Scientist: The site on this HEAT repeat domain-containing protein from Actinomadura poses a mixed chemical problem. Leucines, alanines and valines form a greasy surface beside an exposed tryptophan, while arginines, glutamates and aspartates stand around the edge. A binder must cover the grease without stranding polar groups or setting like charges together. Here are the two chains, each numbered from its first residue.
Target: MDTENEPGVALSRGRTWLLPLLERPRHEVEAEARACLGAGDPDVGDALRAVIDIGLNNWSDYWLSRAVAWMTDEEVLLFSKRLHTIALEGNGPQSLATQHAAKQRLKQLGLWPPHPN
Starting binder, a three-helix miniprotein: MSEFEEVLSYALALLRVLEERKEEVGEVQIYIVLFMISIKHMDKKSEEEKRELIEDFKESLEEMFGDVEIKEIFR

A model of the two together, with the target as the first chain:
Amino acid sequence: MDTENEPGVALSRGRTWLLPLLERPRHEVEAEARACLGAGDPDVGDALRAVIDIGLNNWSDYWLSRAVAWMTDEEVLLFSKRLHTIALEGNGPQSLATQHAAKQRLKQLGLWPPHPN
Amino acid sequence: MSEFEEVLSYALALLRVLEERKEEVGEVQIYIVLFMISIKHMDKKSEEEKRELIEDFKESLEEMFGDVEIKEIFR
């Protein structure tokens, strides 16, 4: 219901070949991509967020945990709704460790607990 | 010669056609670069997993640019 607003969803649909990127540190992947494409290209950032989105939409604790770790602080803000869901929902694929990781990302930015609404 | 070399050749051929037509090439360049970065880590994957990823990448390119005239590129 509230997942349709995530950045990069249209770009990420059906691109599971991007998942292996999540197995490398975010900063290495981003540095390699920008070295090949141009340091300031905003489309690179959008594509990297699409990688996160694919990981978040995969029914897999493994990919969820890697996607959570891949986010920059700015992206934690963008994906905060998804992170709250990961941290609070017991019926998803996420392990307790992944729930805790999502909570810690939110706490570091003052986004935990979620807004009452 | 490997399947990923064939897919990369196809992707580069698409990029050349789009450049010659002065069309938006940035998205294609980004996905080619990301795919190349993705396959650098494939030594931990089985051969079947590698093949599946390569086919998924090829299908993505064909879905996005399937009406591009590849014959122009390979002449």

Colleague: Nobody has measured binding here; the structures and the effects we discuss are all computed by a structure prediction model. At the start, the binder's second helix covers most of the greasy surface, and its third helix lies along target Trp17.

Scientist: The first candidate changes that third helix, with leucine 53 to valine and phenylalanine 57 to serine. How does it fare?

Colleague: Predicted affinity falls sharply, so the working design stays as it is. Leu53 touches target Trp17 and Pro20, and Phe57 also lies against Trp17. With both replacements, the model no longer places the interface with confidence. Probably too much greasy surface is lost around the tryptophan, though the pair can't be separated.

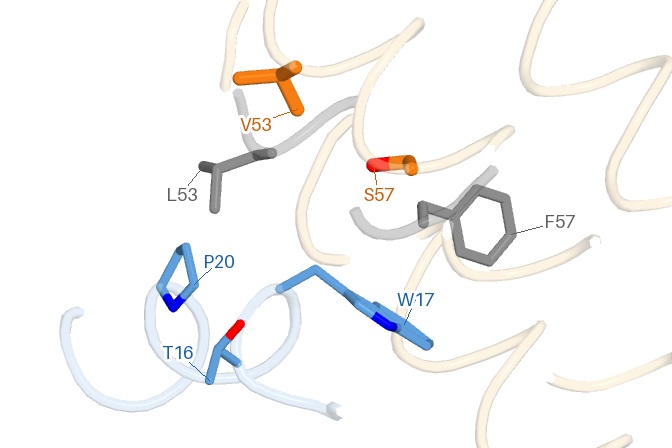
Close-up of leucine 53 to valine and phenylalanine 57 to serine, with the old side chains gray, the new ones orange, and target Thr16, Trp17 and Pro20 blue. Throughout, dashed lines are the polar contacts of just the one model drawn; the description keeps to bonds found in a majority of the models.

Scientist: Next, isoleucine 30 to phenylalanine on helix 2, together with leucine 53 to methionine?

Colleague: It comes out far behind in the prediction, and the working design is kept. Ile30 sits against target Leu37, Asp43 and Val44, while Leu53 covers Trp17 and Pro20. Neither new side chain gets a trustworthy placement. Phenylalanine may be too bulky for position 30, but methionine 53 could share the blame.

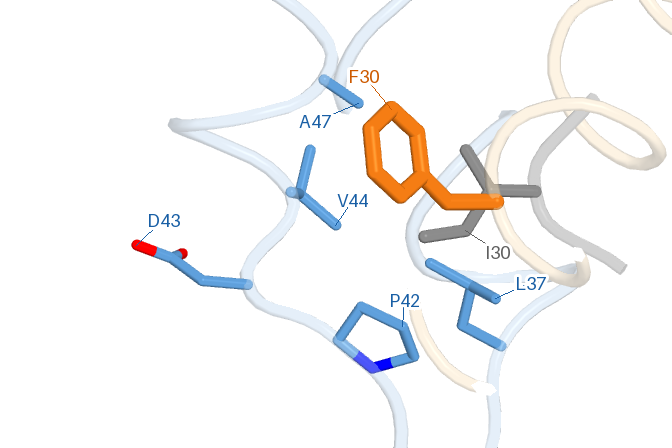
Close-up of isoleucine 30 to phenylalanine near target Leu37, Pro42, Asp43, Val44 and Ala47.

Scientist: What about isoleucine 30 to valine with serine 38 to valine, both on helix 2?

Colleague: Predicted binding is improved, and this candidate becomes the working design. Val30 touches target Pro42 and Val44. Ser38 had hydrogen-bonded to the backbone of Trp17 and touched Leu21; Val38 gives up that bond and lies against Pro20 and Leu21. A greasy side chain plausibly suits those two neighbors better, though the replacements arrive together.

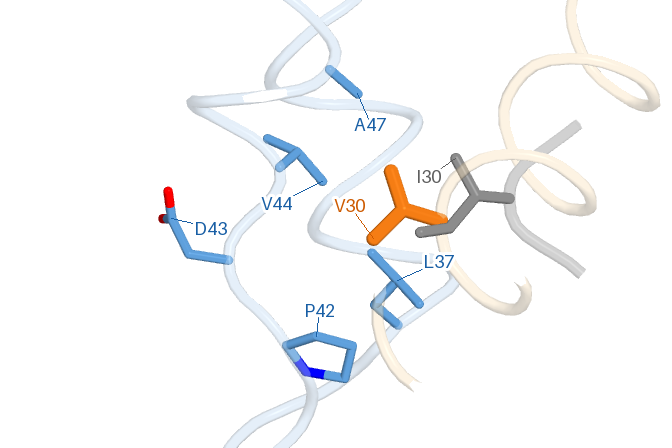
Close-up of isoleucine 30 to valine near target Leu37, Pro42, Asp43, Val44 and Ala47.

Scientist: Then histidine 41 to glutamine on helix 2, and aspartate 56 to asparagine on helix 3?

Colleague: Predicted affinity rises again, and both replacements are carried forward. Gln41 keeps its contact with target Arg24 and swaps a hydrogen bond to that residue for one to the backbone of Pro20. Asn56 keeps Asp56's bond to Thr16 and its contact with Trp17, and adds bonds to the backbone of Gly14, Thr16 and Trp17. A neutral amide can both donate and accept hydrogen bonds, which may suit exposed backbone.

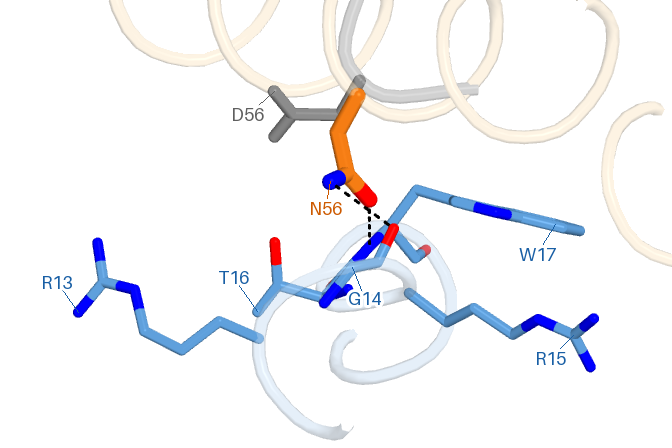
Close-up of aspartate 56 to asparagine beside target Arg13, Gly14, Arg15, Thr16 and Trp17.

Scientist: Now leucine 34 to methionine, in the middle of helix 2, and asparagine 56 to phenylalanine?

Colleague: This one is predicted to weaken binding, so the working design stands. Leu34 touches target Trp17, Leu18 and Leu21; Met34 keeps Trp17, gains Ala47 and loses both leucines. Phe56 spreads over Arg13, Gly14, Thr16 and Trp17 but makes none of asparagine's hydrogen bonds. That loss of polar pairing is a likely cost, with methionine's share unknown.

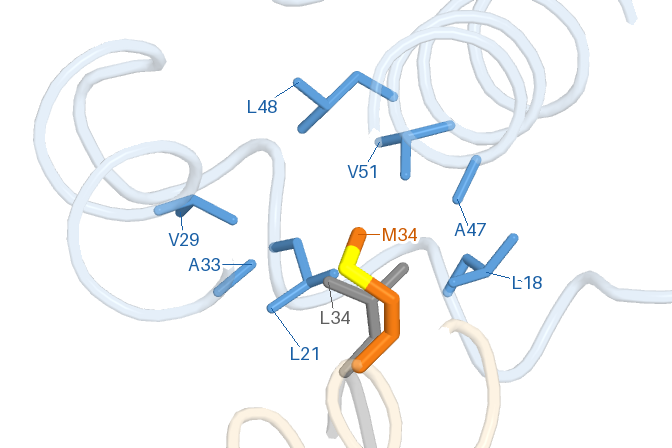
Close-up of leucine 34 to methionine near target Leu18, Leu21, Val29, Ala33, Ala47, Leu48 and Val51.

Scientist: And glycine 26 to arginine, in the loop before helix 2, with asparagine 56 to leucine?

Colleague: Predicted affinity decreases, and the working design is unchanged. Gly26 only grazes target Pro42, whereas Arg26 covers it and hydrogen-bonds to the backbone of Gly40. Leu56 keeps Trp17 but forfeits every hydrogen bond Asn56 made. Elsewhere, Leu34 loses Trp17 and Lys40 loses its salt bridge with Glu32. The new arginine contacts evidently don't make up for these losses.

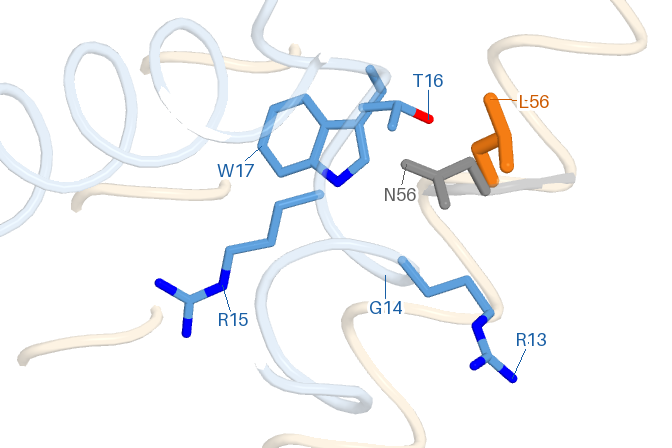
Close-up of asparagine 56 to leucine beside target Arg13, Gly14, Arg15, Thr16 and Trp17.

Scientist: Next come two tyrosines: lysine 45 to tyrosine, in the loop after helix 2, and leucine 53 to tyrosine.

Colleague: The pair comes out ahead in the prediction and joins the working design. Lys45 had hardly touched target Glu23; Tyr45 hydrogen-bonds to it and lies on Pro20. Tyr53 keeps Leu53's contacts with Trp17 and Pro20 and adds Thr16. Lys44 also gains a salt bridge with Glu23. Tyrosine's flat ring plausibly suits tryptophan and proline, but the credit is shared.

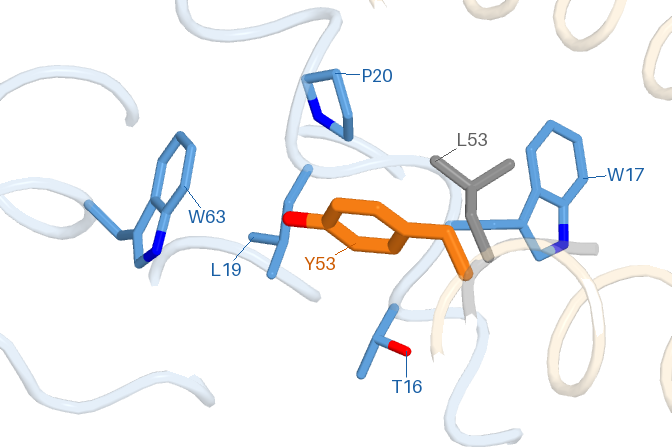
Close-up of leucine 53 to tyrosine near target Thr16, Trp17, Leu19, Pro20 and Trp63.

Scientist: What of glutamate 23 to isoleucine, in a loop, and methionine 36 to lysine on helix 2?

Colleague: Predicted binding is improved, and both are carried forward. Yet neither binder position holds a steady contact with the target, before or after. The contacts don't explain this gain.

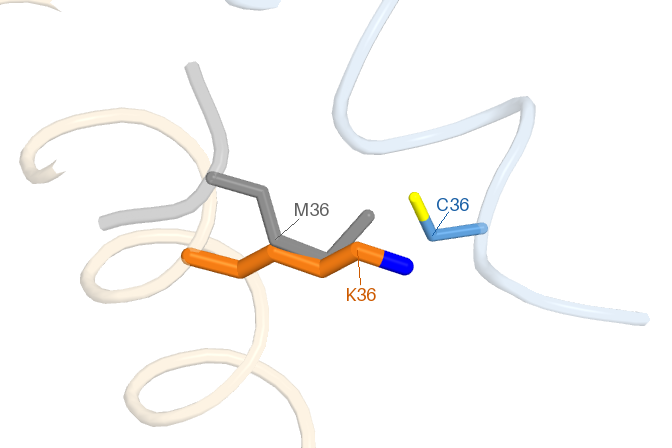
Close-up of methionine 36 to lysine on the binder, with target Cys36 drawn.

Scientist: How about valine 33 to alanine on helix 2, with serine 60 to threonine on helix 3?

Colleague: The candidate falls behind in the prediction, and the working design remains. Val33 touches target Ala33, Cys36 and Leu37; the smaller Ala33 of the binder loses the first of these. Thr60 keeps Ser60's hydrogen bond and contact with Trp17 and reaches Arg15, which also gains a salt bridge from Glu63. Meanwhile Gln29 loses Leu37 and its hydrogen bond to Asp41, and Tyr31 loses Ala50. Less greasy cover at position 33 may contribute.

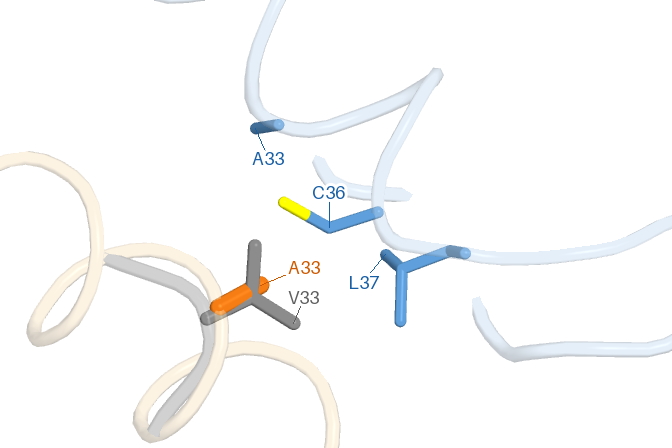
Close-up of valine 33 to alanine near target Ala33, Cys36 and Leu37.

Scientist: Serine 60 to threonine appears again, now with leucine 15 to valine on helix 1?

Colleague: Predicted affinity falls here too, leaving the working design in place. Residue 15 doesn't touch the target in either form. Thr60 keeps the hydrogen bond to target Trp17 but lies against Arg15 instead of the tryptophan. The same Gln29 and Tyr31 contacts vanish as in the previous candidate. Threonine 60 is the shared element, so its extra bulk is a reasonable suspect, though neither candidate isolates it.

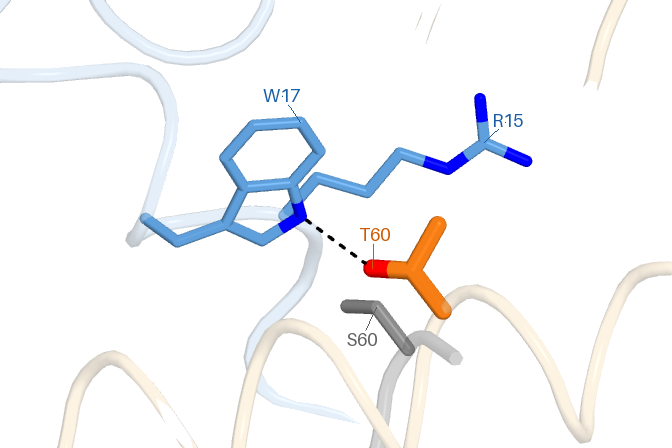
Close-up of serine 60 to threonine beside target Arg15 and Trp17.

Scientist: Next, two neighbors on helix 3: glutamate 48 to methionine and glutamate 49 to aspartate.

Colleague: Predicted binding is essentially unchanged, so the working design is kept. Neither position touches the target steadily before or after, which fits the flat result. Glu63 does pick up salt bridges with target Arg13 and Arg15, but they bring no clear predicted benefit.

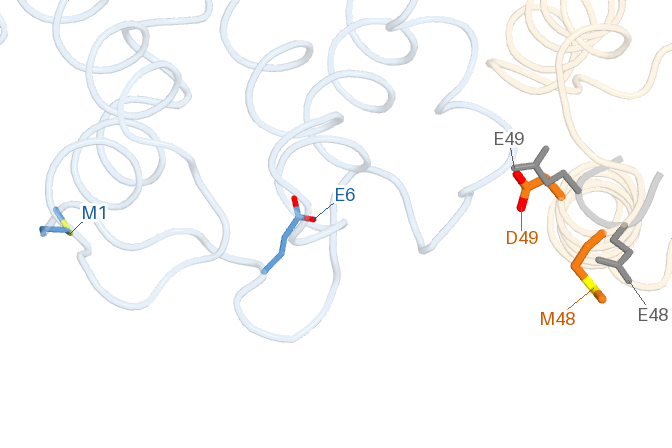
Close-up of glutamate 48 to methionine and glutamate 49 to aspartate, with target Met1 and Glu6 drawn.

Scientist: Then valine 30 to glutamate with glutamine 41 to tyrosine, both on helix 2?

Colleague: Predicted affinity drops heavily, and neither replacement is kept. Val30 now lies against target Pro42, Val44 and Ala47; Gln41 covers Pro20 and Arg24 and hydrogen-bonds to the backbone of Pro20. With the new pair, the model finds no reliable arrangement. A charged side chain at position 30 would sit badly among greasy neighbors and near target Asp43, though tyrosine 41 may add to the damage.

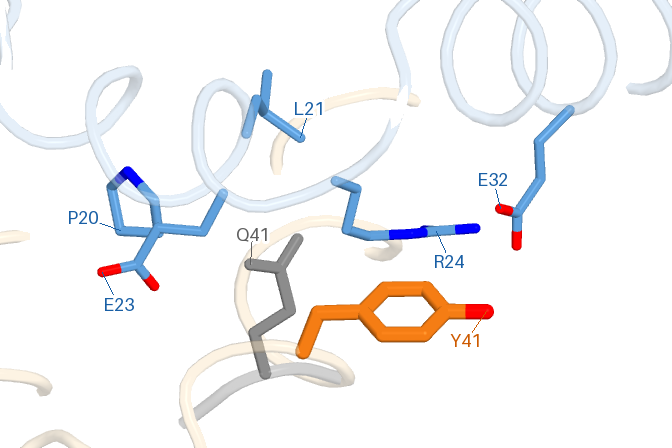
Close-up of glutamine 41 to tyrosine, the variant laid onto the earlier design's pose, with target Pro20, Leu21, Glu23, Arg24 and Glu32.

Scientist: Lysine 44 to glutamate, at the end of helix 2, with glutamate 49 to isoleucine?

Colleague: This is predicted to weaken binding severely, and the working design stays. Lys44 forms a salt bridge with target Glu23; Glu44 has no steady contact, and Met42 loses Pro20. Reversing the charge opposite a glutamate probably turns attraction into repulsion. Residue 49 touches nothing on the target either way.

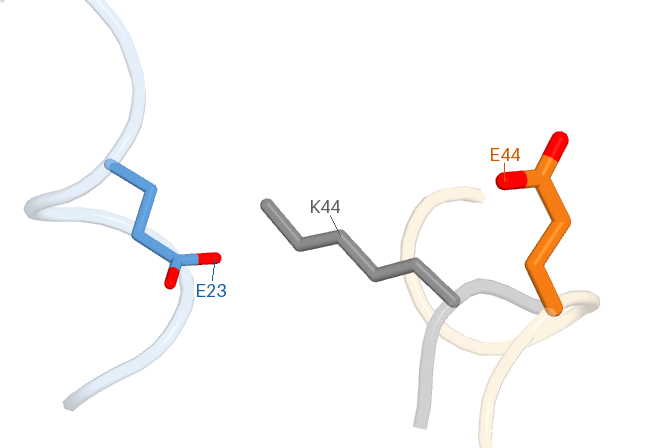
Close-up of lysine 44 to glutamate near target Glu23.

Scientist: What happens with leucine 34 to asparagine and glutamate 48 to glutamine?

Colleague: The candidate comes out far behind in the prediction and is dropped. Leu34 touches target Trp17, Leu18, Leu21 and Ala47, and with asparagine there the interface can't be placed reliably. A polar amide is a poor match for that greasy setting. Position 48 makes no steady contact in the working design, so it looks the less likely cause.

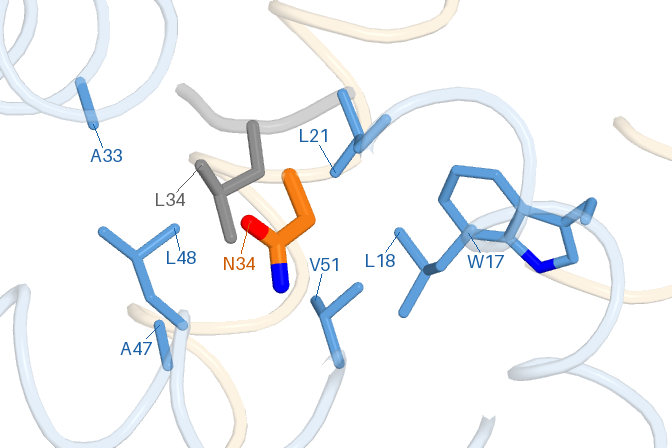
Close-up of leucine 34 to asparagine near target Trp17, Leu18, Leu21, Ala33, Ala47, Leu48 and Val51.

Scientist: And leucine 34 to threonine, with glutamine 29 to isoleucine on the same helix?

Colleague: Predicted binding is greatly reduced, so the working design holds. Thr34 keeps target Trp17 but loses Leu18, Leu21 and Ala47. Ile29 keeps Leu37 but can't make Gln29's hydrogen bond to Asp41. Met64 also leaves Arg15. Threonine is smaller and more polar than leucine, a likely handicap here, but both replacements cost contacts.

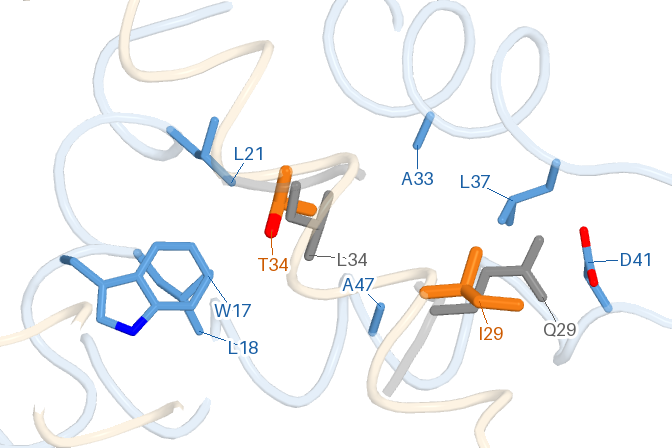
Close-up of leucine 34 to threonine and glutamine 29 to isoleucine near target Trp17, Leu18, Leu21, Ala33, Leu37, Asp41 and Ala47.

Scientist: Next, lysine 44 to histidine with asparagine 56 to phenylalanine?

Colleague: Predicted affinity falls by a wide margin, and the working design is retained. His44 only brushes target Glu23, without lysine's salt bridge. Phe56 still touches Thr16 and Trp17 but loses all of asparagine's hydrogen bonds. Ser60 gains a bond to the backbone of Gly14, while Gln41 loses its bond to Pro20's backbone and Met64 loses Arg15. Lost polar and charged pairing is the plausible common thread.

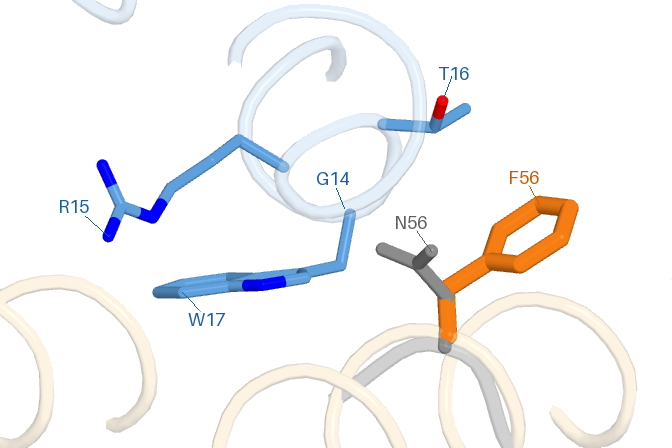
Close-up of asparagine 56 to phenylalanine beside target Gly14, Arg15, Thr16 and Trp17.

Scientist: How does valine 30 to phenylalanine do alongside serine 60 to methionine?

Colleague: Much worse in the prediction, so neither is adopted. Phe30 actually touches more of the target, adding Leu37 and Asp43 to Val30's contacts. Met60 covers Arg15 and Trp17 but loses Ser60's hydrogen bond to Trp17. Glu59 gains a salt bridge with Arg13, while Gln29 loses its bond to Asp41 and Met64 loses Arg15. Extra bulk may disturb the surrounding fit; more contacts clearly don't guarantee a better prediction.

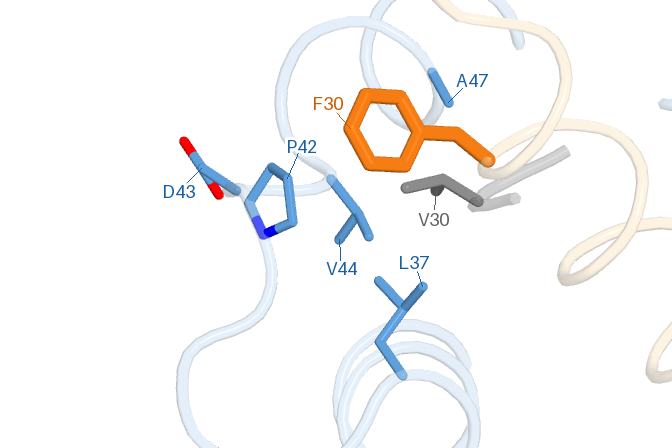
Close-up of valine 30 to phenylalanine near target Leu37, Pro42, Asp43, Val44 and Ala47.

Scientist: And methionine 42 to tryptophan, late in helix 2, with glutamate 48 to valine?

Colleague: Predicted affinity decreases sharply, and the working design stays. Met42 lies against target Pro20, but Trp42 finds no steady contact. Gln41 loses Pro20 as well, including the backbone hydrogen bond, and Met64 loses Arg15. Tryptophan's size is a plausible problem; residue 48 touches nothing in either form.

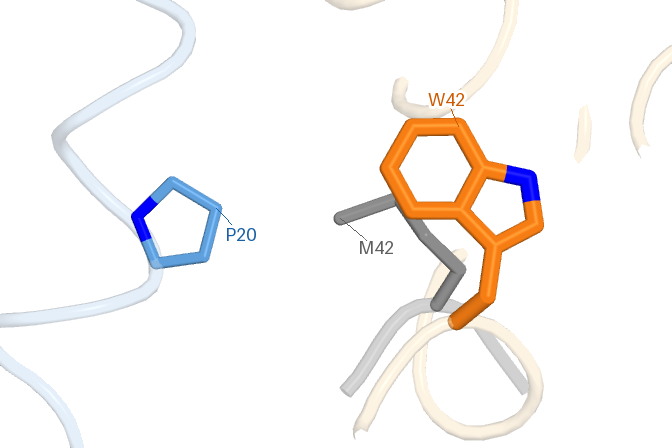
Close-up of methionine 42 to tryptophan near target Pro20.

Scientist: Which design finishes best overall, then?

Colleague: The working design that took in isoleucine 23 and lysine 36 is never overtaken, and its predicted affinity is far above the starting binder's.
Best design: MSEFEEVLSYALALLRVLEERKIEVGEVQVYIVLFKIVIKQMDKYSEEEKREYIENFKESLEEMFGDVEIKEIFR

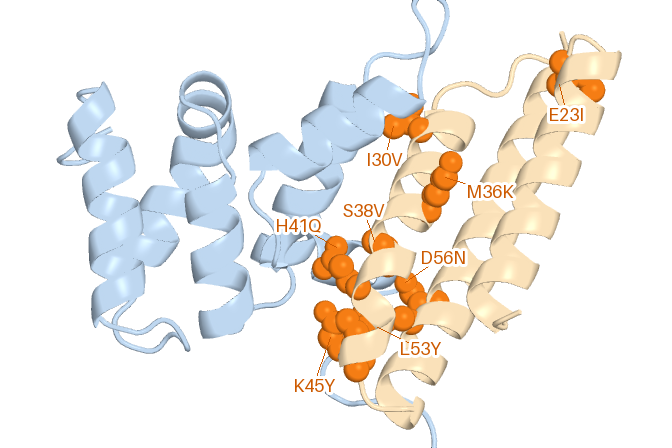
The whole final complex, with the target pale blue, the binder pale orange, and the side chains that differ from the start as orange spheres.

Scientist: So what does this target want from a binder?

Colleague: The predictions favor a greasy center on helix 2. Leucine suits position 34: methionine, asparagine and threonine all accompany losses. Valine suits position 30, where phenylalanine and glutamate both go with steep drops. Valines at 33 and 38 also fit the greasy surface.

Around target Trp17, they favor tyrosine at 53, phenylalanine at 57, asparagine at 56 and serine at 60. Asparagine's hydrogen bonds seem to matter, since leucine and phenylalanine there both accompany losses. At 60, threonine and methionine do no better.

At the edge, lysine 44 should face target Glu23, and lysine 40 pairs with Glu32. Glutamine at 41, methionine at 42 and tyrosine at 45 look suited to the area around Pro20, and glutamine 29 to Asp41.

What to avoid is polar or charged groups in the greasy center, negative charge facing Glu23, and bulk added merely to gain contacts. Most replacements came in pairs, so these are leanings for single positions, and the gain with isoleucine 23 and lysine 36 remains unexplained.